# Substitutions in a minibinder against a bacterial HNH endonuclease domain protein

The target was a bacterial HNH endonuclease domain protein, possibly just one domain of it: MSTYIPASLRQQILSLDARRCAYCQSPQALMGVTFEIEHIIPISAGGSTSLENLCLSCPTCNRYKATRIAAQDPESHIEVSLFHPRRQNWTTHFAWSSDMTRVIGLTPNGRATIELFHIN

The starting design was a 75-residue minibinder: DNEEPDGRMEARLKKYAKSPEAIIDLLENIEDDDQFEFIYERFEVFMKKNDYKGPDKVLEKGRERYKKRKRRKRR

Computed backbone of the complex, before any changes:
Amino acid sequence: MSTYIPASLRQQILSLDARRCAYCQSPQALMGVTFEIEHIIPISAGGSTSLENLCLSCPTCNRYKATRIAAQDPESHIEVSLFHPRRQNWTTHFAWSSDMTRVIGLTPNGRATIELFHIN
Amino acid sequence: DNEEPDGRMEARLKKYAKSPEAIIDLLENIEDDDQFEFIYERFEVFMKKNDYKGPDKVLEKGRERYKKRKRRKRR
Repeated sequence: MSTYIPASLRQQILSLDARRCAYCQSPQALMGVTFEIEHIIPISAGGSTSLENLCLSCPTCNRYKATRIAAQDPESHIEVSLFHPRRQNWTTHFAWSSDMTRVIGLTPNGRATIELFHIN
Repeated sequence: DNEEPDGRMEARLKKYAKSPEAIIDLLENIEDDDQFEFIYERFEVFMKKNDYKGPDKVLEKGRERYKKRKRRKRR
């Protein structure tokens, strides 16, 4: 799916996500690779190419997500939507462990996201 | 092999924390102030929790080099 993203929009996304993966929060500098700008809702499912549907994603999270927008919460076993970086606040669904290295799911959506993306 | 006992963040921090020089070089070459503070904070907590030797000295040297490099680039 080749979609042109203007340079100004790319810079807005990079700034908005502070050059960290919108899902796992890994900083681009720590991983030493170029992160991808991805559609949160894929184009095939009607997603727009606009600020409200684009986010920065590390290659690992991009690969695990693929075209998915939902996953099973490992606690309840119910399928729920994945965390939406532009419509939801990260801190509503996730917290850092005390040593700031593990991500804790605070909600079914947070837990499902952690599980699908293999964040921990 | 894909089931690391550590999370992805911890594994990345451990990789660099094997060498003070690796931490310092990483910190020096970060492009964004926001990323610098994010990474700095995680190394600080990680190193102190895991009883690394002299974390303050290592991290402050990294910050010193970062500030020096940023001044050069601002020109």

All structures and binding outcomes here were computed predictions, not measurements.

The site included a short, largely nonpolar target stretch from P27 through the helical residues Q28 to M31. Flanking it were a loop carrying target R19 and R20, and a segment running from strand residue W96 through D99 to R102. The binder met this surface mainly with helices 1 and 3. At each step, a script made substitutions in the running best, and these were carried forward only if predicted binding improved.

## Step 1: P5W, G7E and R8W

The predicted change in binding for P5W, G7E and R8W was a large decrease. Binder R8, in helix 1, had hydrogen-bonded to the backbone of target F117 and H118, while loop residues P5 and G7 only grazed the target. The variant could not be placed reliably. Added bulk may have crowded this corner, but no single substitution could be blamed.

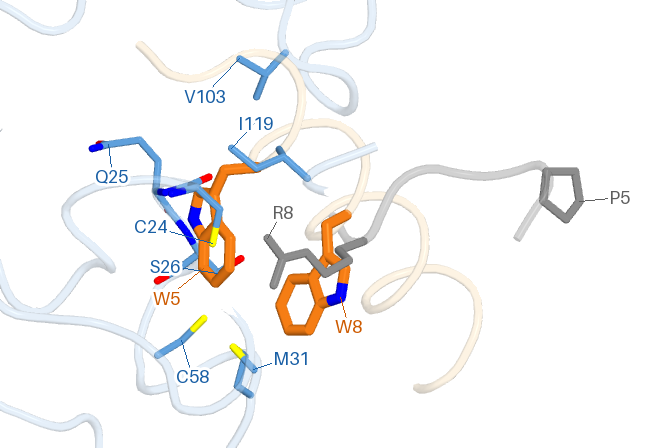
R8W and P5W overlaid on the earlier pose near target C24, M31 and I119, with old side chains gray, new ones orange and target residues blue. Only one of the repeated predictions is pictured each time, with dashes for its possible hydrogen bonds; a bond that most other predictions lack is treated as absent in the text.

## Step 2: P5Y, M9T and F38R

The predicted affinity conferred by P5Y, M9T and F38R trailed far behind that of the running best. Binder M9 had rested against target P27, W96 and T101, and F38, in helix 3, against target R20, Q25 and P27. No dependable complex emerged. Shortening the methionine and exchanging a ring for a charge plausibly stripped nonpolar cover from target P27.

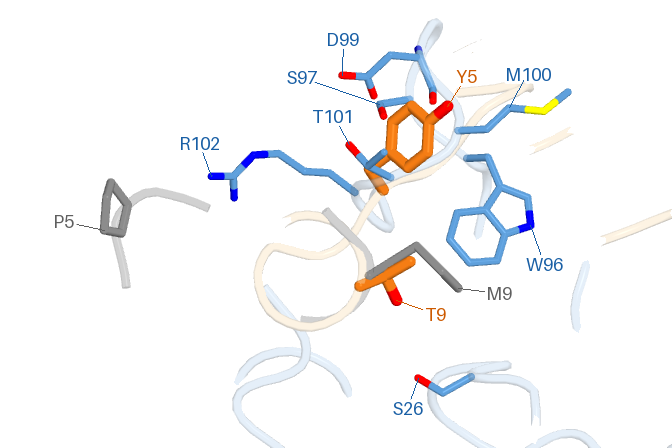
M9T and P5Y overlaid on the earlier pose near target W96, T101 and R102.

## Step 3: R12D, Y16A and F43L

Carrying R12D, Y16A and F43L, the binder formed a modelled interaction that roughly matched that of the running best. The original side chains all met target L30, whereas D12 and A16 only brushed it and L43 made no lasting contact. New contacts elsewhere, including a hydrogen bond from binder R42 to the target M100 backbone, may have compensated. The starting design stayed.

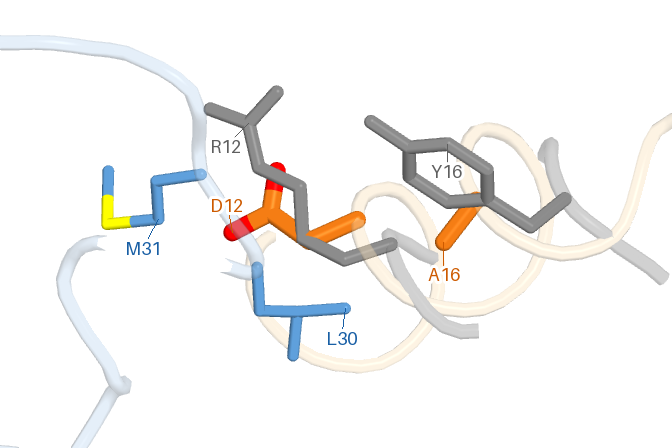
R12D and Y16A beside target L30 and M31.

## Step 4: E10K

In the model, E10K appeared to leave the binder better at binding the target. The helix 1 glutamate had lain against target T101, close to the likewise negative target D99. Lysine kept the T101 contact and reversed the charge, so relief of repulsion was the likely explanation. E10K was carried forward.

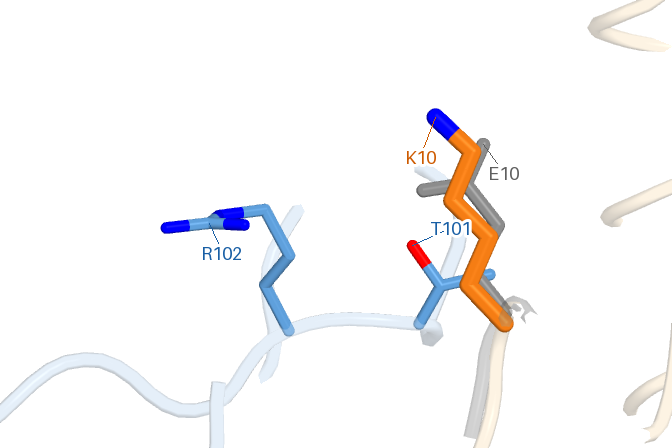
E10K beside target T101 and R102.

## Step 5: K10Q, R12M and V45Y

In the K10Q, R12M and V45Y variant, predicted recognition of the target was poorer than in the running best. Binder Q10 still touched target T101 but lacked a positive charge. M12 retained contact with target L30 and M31 but lost arginine's hydrogen bonds to their backbone, and binder Y45 lost touch with target D99. Any of these could have contributed.

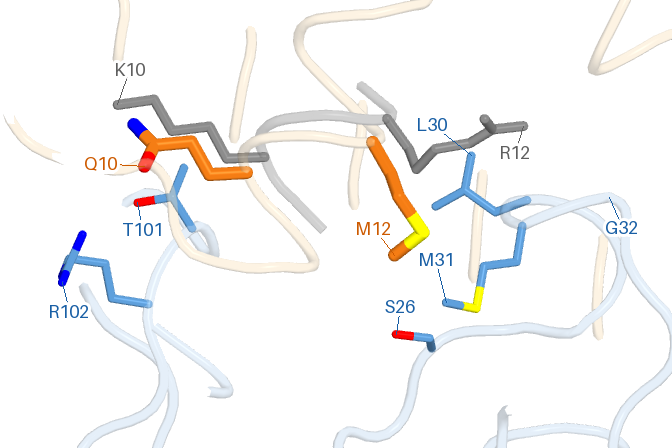
R12M and K10Q with target L30, M31 and T101.

## Step 6: F38S, I39R and R42V

For predicted binding, F38S, I39R and R42V were highly detrimental. In helix 3, F38 and I39 had covered target P27, while R42 lay along target W96 and M100. The model found no convincing arrangement for the variant, perhaps because large side chains shrank just as a charge arrived against a nonpolar patch.

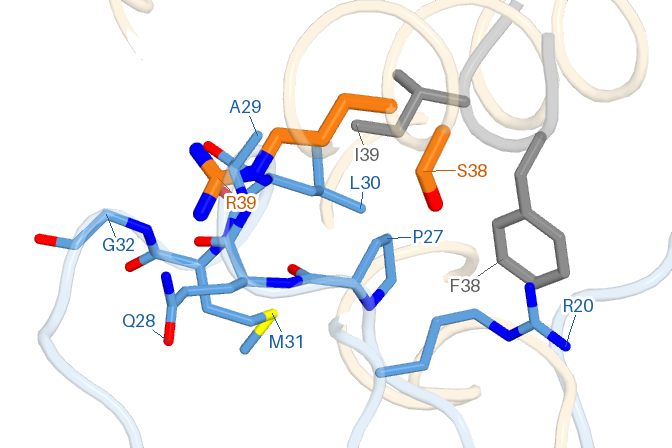
I39R and F38S overlaid on the earlier pose near target R20, P27, A29 and L30.

## Step 7: R8T, R12V and I39H

With R8T, R12V and I39H, computed binding fell sharply. Both binder arginines had hydrogen-bonded to the target backbone, and I39 had fitted against target P27, A29 and L30. The variant's placement was uncertain. The shorter replacements probably lacked arginine's reach, and the more polar histidine may have suited isoleucine's niche poorly.

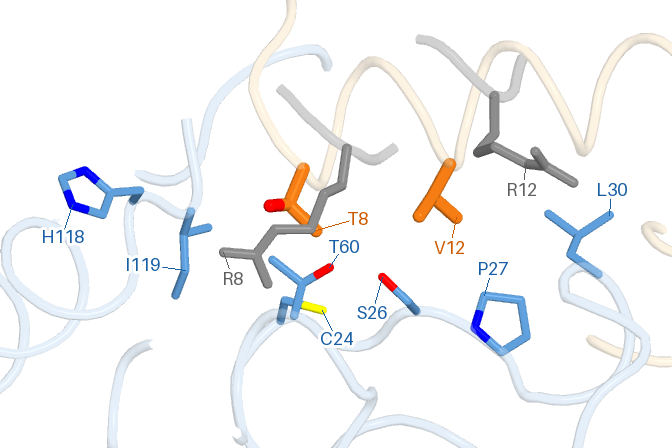
R8T and R12V near target L30, T60 and H118.

## Step 8: L26E

The affinity expected from L26E fell far short of that of the running best. Binder L26, in helix 2, had touched target L30, and the variant had no well-defined bound position. Here the effect belonged to one substitution. Burying a carboxylate costs it favorable contact with water, which may have disrupted the interface, the binder's own core, or both.

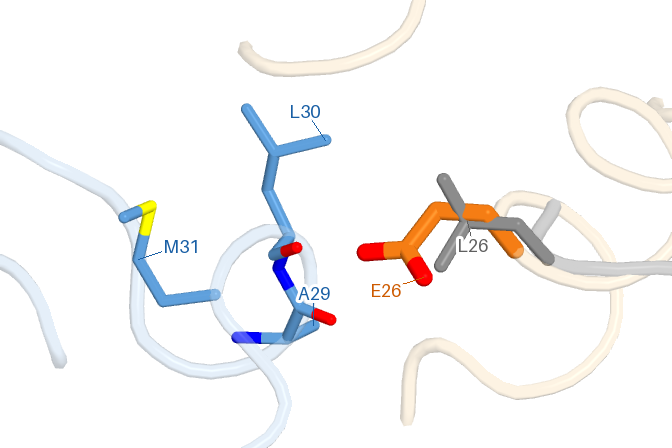
L26E overlaid on the earlier pose beside target A29, L30 and M31.

## Step 9: R42V, F43W and K49N

Carrying R42V, F43W and K49N, the binder was predicted to interact far more weakly than the running best. Along helix 3, R42 had met target W96 and M100, F43 target L30, and K49 target D99. No reliable complex remained to inspect. R42V had also appeared in step 6, making it a suspect, though neither step isolated it.

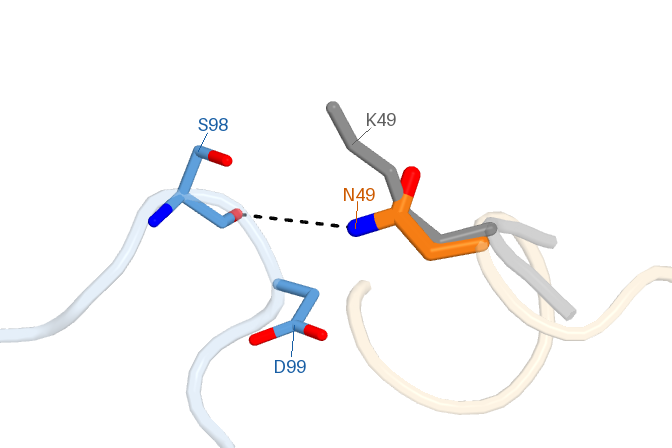
K49N beside target S98 and D99.

## Step 10: R8K, R42D and F43I

In the model, R8K, R42D and F43I left the binder much worse at binding. The original residues had engaged target T60, W96 and L30, among others, but the new contacts could not be established. Aspartate at binder position 42 offered little packing surface and may have brought negative charge too near target D99.

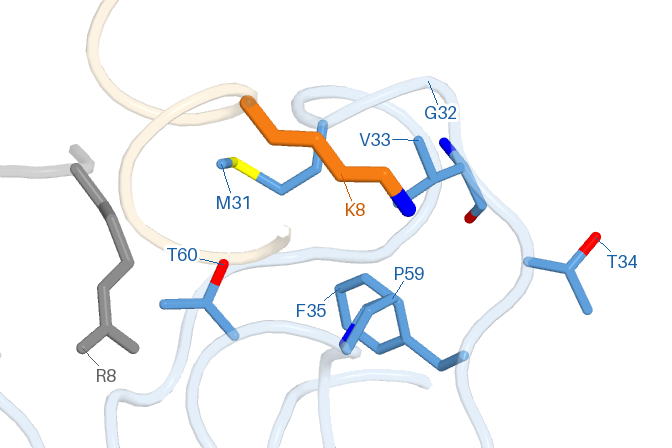
R8K overlaid on the earlier pose near target M31, P59 and T60.

## Step 11: E41Q

In the E41Q variant, predicted recognition was about equal to that of the running best. Both glutamate and glutamine merely skimmed target M100 from helix 3, suggesting that charge mattered little at this peripheral position. The substitution was not kept.

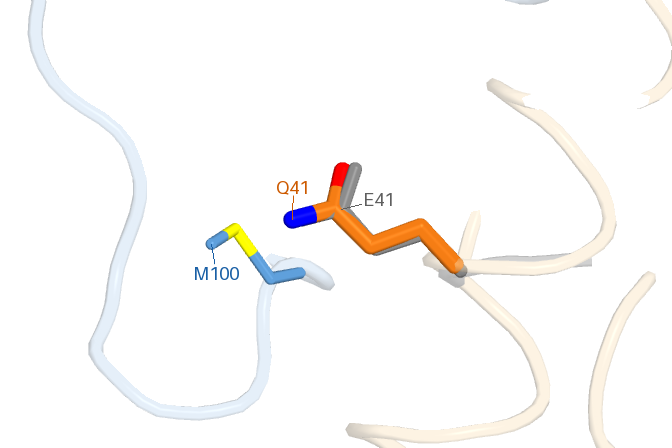
E41Q beside target M100.

## Step 12: R8V, R12M and V45N

For modelled binding, R8V, R12M and V45N were detrimental. Binder V8 and M12 settled against target M31 and L30, respectively, without the arginines' hydrogen bonds to the target backbone. Binder N45 kept contact with target M100 but not D99. The nonpolar contacts apparently did not offset the combined losses.

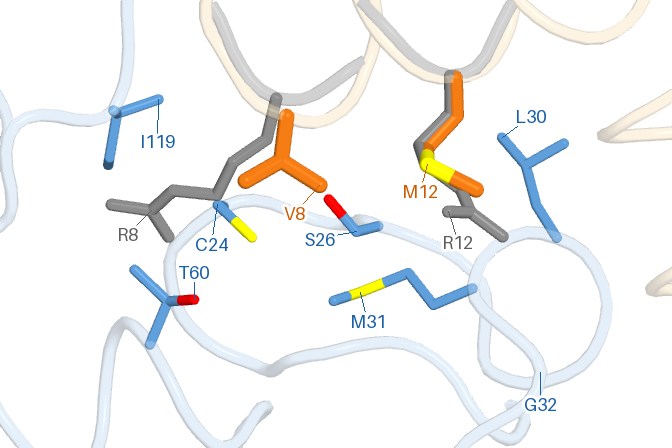
R8V and R12M with target L30, M31 and T60.

## Step 13: Q35V, V45P and K49H

The computed effect of Q35V, V45P and K49H was a large drop in binding. Binder Q35 had hydrogen-bonded to the backbone of target R19 and A29, whereas valine, with no polar side-chain group, only grazed target A18. Binder R12 also lost its hydrogen bonds to the target. P45 and H49 preserved their predecessors' contacts, although proline may have distorted helix 3.

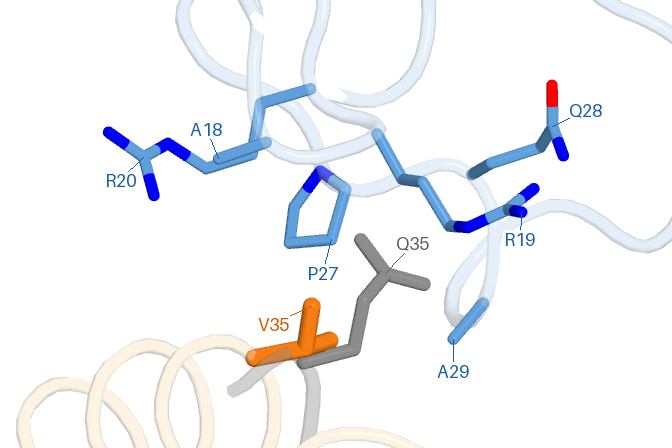
Q35V among target A18, R19, P27 and A29.

## Step 14: P5N, D34E and Q35E

The predicted affinity conferred by P5N, D34E and Q35E exceeded that of the running best. Binder positions 5 and 34 had lacked lasting contacts. Now the N5 backbone hydrogen-bonded to target R102, and the longer E34 reached target A18 and formed a salt bridge with target R20.

Binder E35 stayed against target P27 and hydrogen-bonded to the backbone of target Q28 and A29. The first turn of a helix exposes NH groups, which plausibly suited a carboxylate. All three substitutions were carried forward, with their separate contributions unknown.

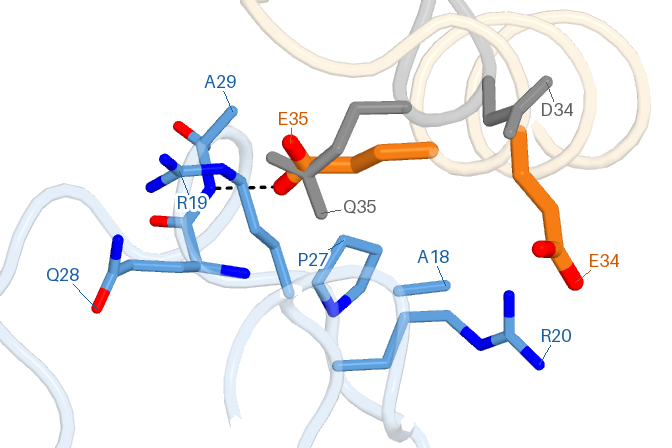
Q35E and D34E with target A18, R20, Q28 and A29.

## Step 15: G7S, R8P and G54D

Carrying G7S, R8P and G54D, the binder formed a stronger modelled interaction than the running best. Where glycine had hardly engaged, S7 hydrogen-bonded to the target T101 backbone and touched target N120. Binder P8 also met N120, giving up arginine's bonds to target F117 and H118, which were thus dispensable in this setting. Proline often suits a helix start and may have steadied helix 1. Binder D54, in a loop, had no persistent target contact. All three were kept.

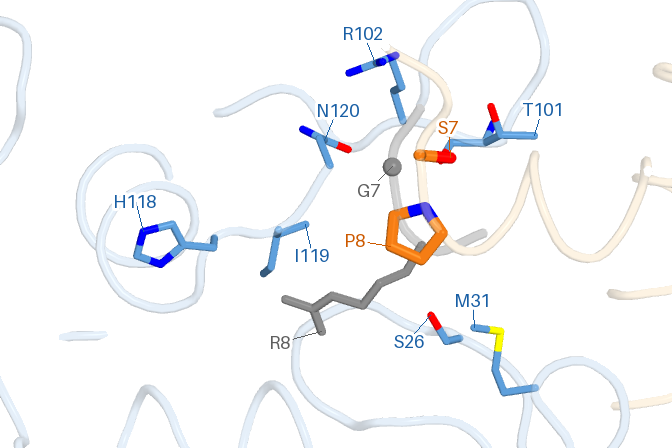
R8P and G7S near target T101, H118 and N120.

## Step 16: P8A, K10Y and E35I

In the model, P8A, K10Y and E35I appeared to make binding much worse. Binder A8 lost contact with target N120. K10 had by now formed a salt bridge with target D99, which tyrosine could not replace. Binder I35 lay against target R20 and P27 without glutamate's hydrogen bonds, and binder L26 parted from target A29 and L30. Losing polar anchors may have loosened the wider interface.

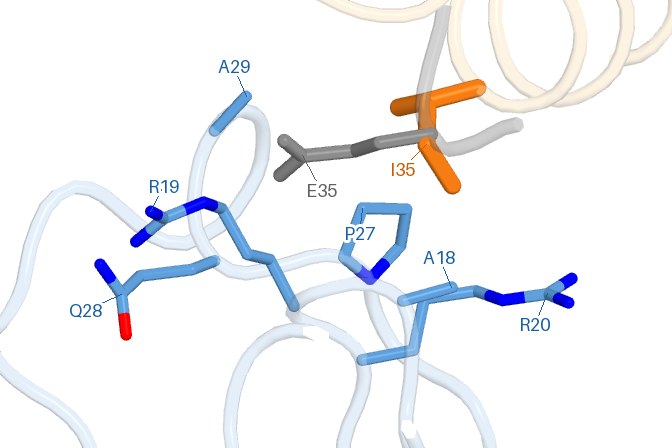
E35I with target R20, P27, Q28 and A29.

## Step 17: D6G, A11G and R42Q

In the D6G, A11G and R42Q variant, predicted recognition was poorer than in the running best. Binder Q42 kept the hydrogen bond to the target M100 backbone but no longer reached target W96. Positions 6 and 11 had contributed little direct contact, yet glycines there may have loosened the loop and helix 1. Consistent with that, binder N5 lost its hydrogen bond, M9 its contact with target W96, and K10 its salt bridge.

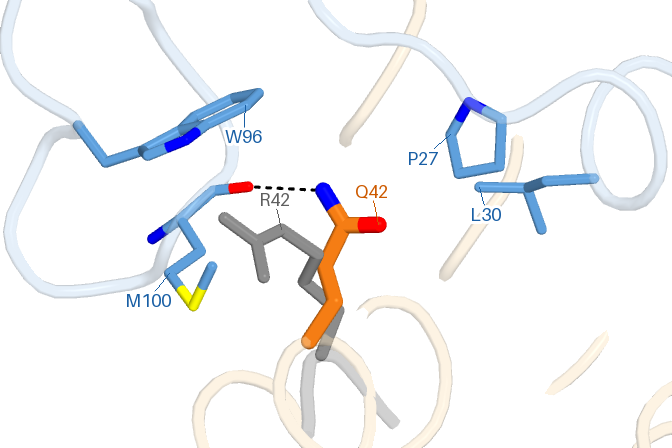
R42Q beside target W96 and M100.

## The overall best design

The best design combined P5N, G7S, R8P, E10K, D34E, Q35E and G54D: DNEENDSPMKARLKKYAKSPEAIIDLLENIEDDEEFEFIYERFEVFMKKNDYKDPDKVLEKGRERYKKRKRRKRR

It was predicted to bind far better than the start, with a confidently modelled interface.

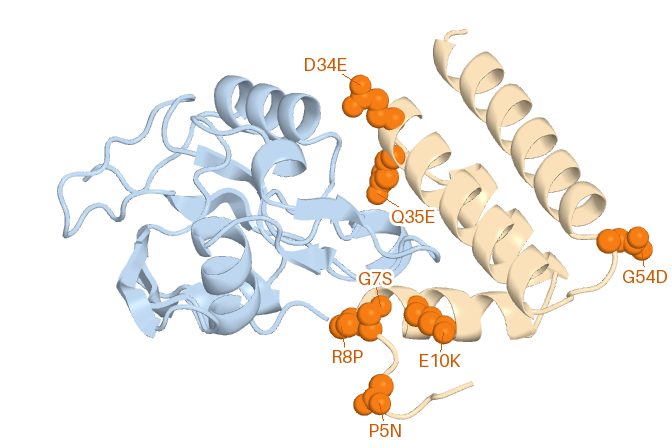
The whole final complex, with the target pale blue, the binder pale orange and side chains that differ from the start as orange spheres.

## What this target wants from a binder

The predictions favored a nonpolar center, with binder M9, L26, F38 and I39 covering target P27, A29, L30 and W96, and a long side chain such as R42 spanning target W96 and M100.

Around that center, they favored a positive residue at binder position 10 near target D99, and a hydrogen-bond acceptor at position 35 facing the backbone of target Q28 and A29. Binder N5, S7 and P8 fitted the target's T101, R102 and N120 edge, although they arrived only in combinations. The same caution applied to binder E34, whose salt bridge did not persist in the final model.

The clearest things to avoid were negative charges at binder positions 26 and 10. Grouped substitutions also argued against arginine at 38 or 39, shorter side chains at 42, and nonpolar residues at 35.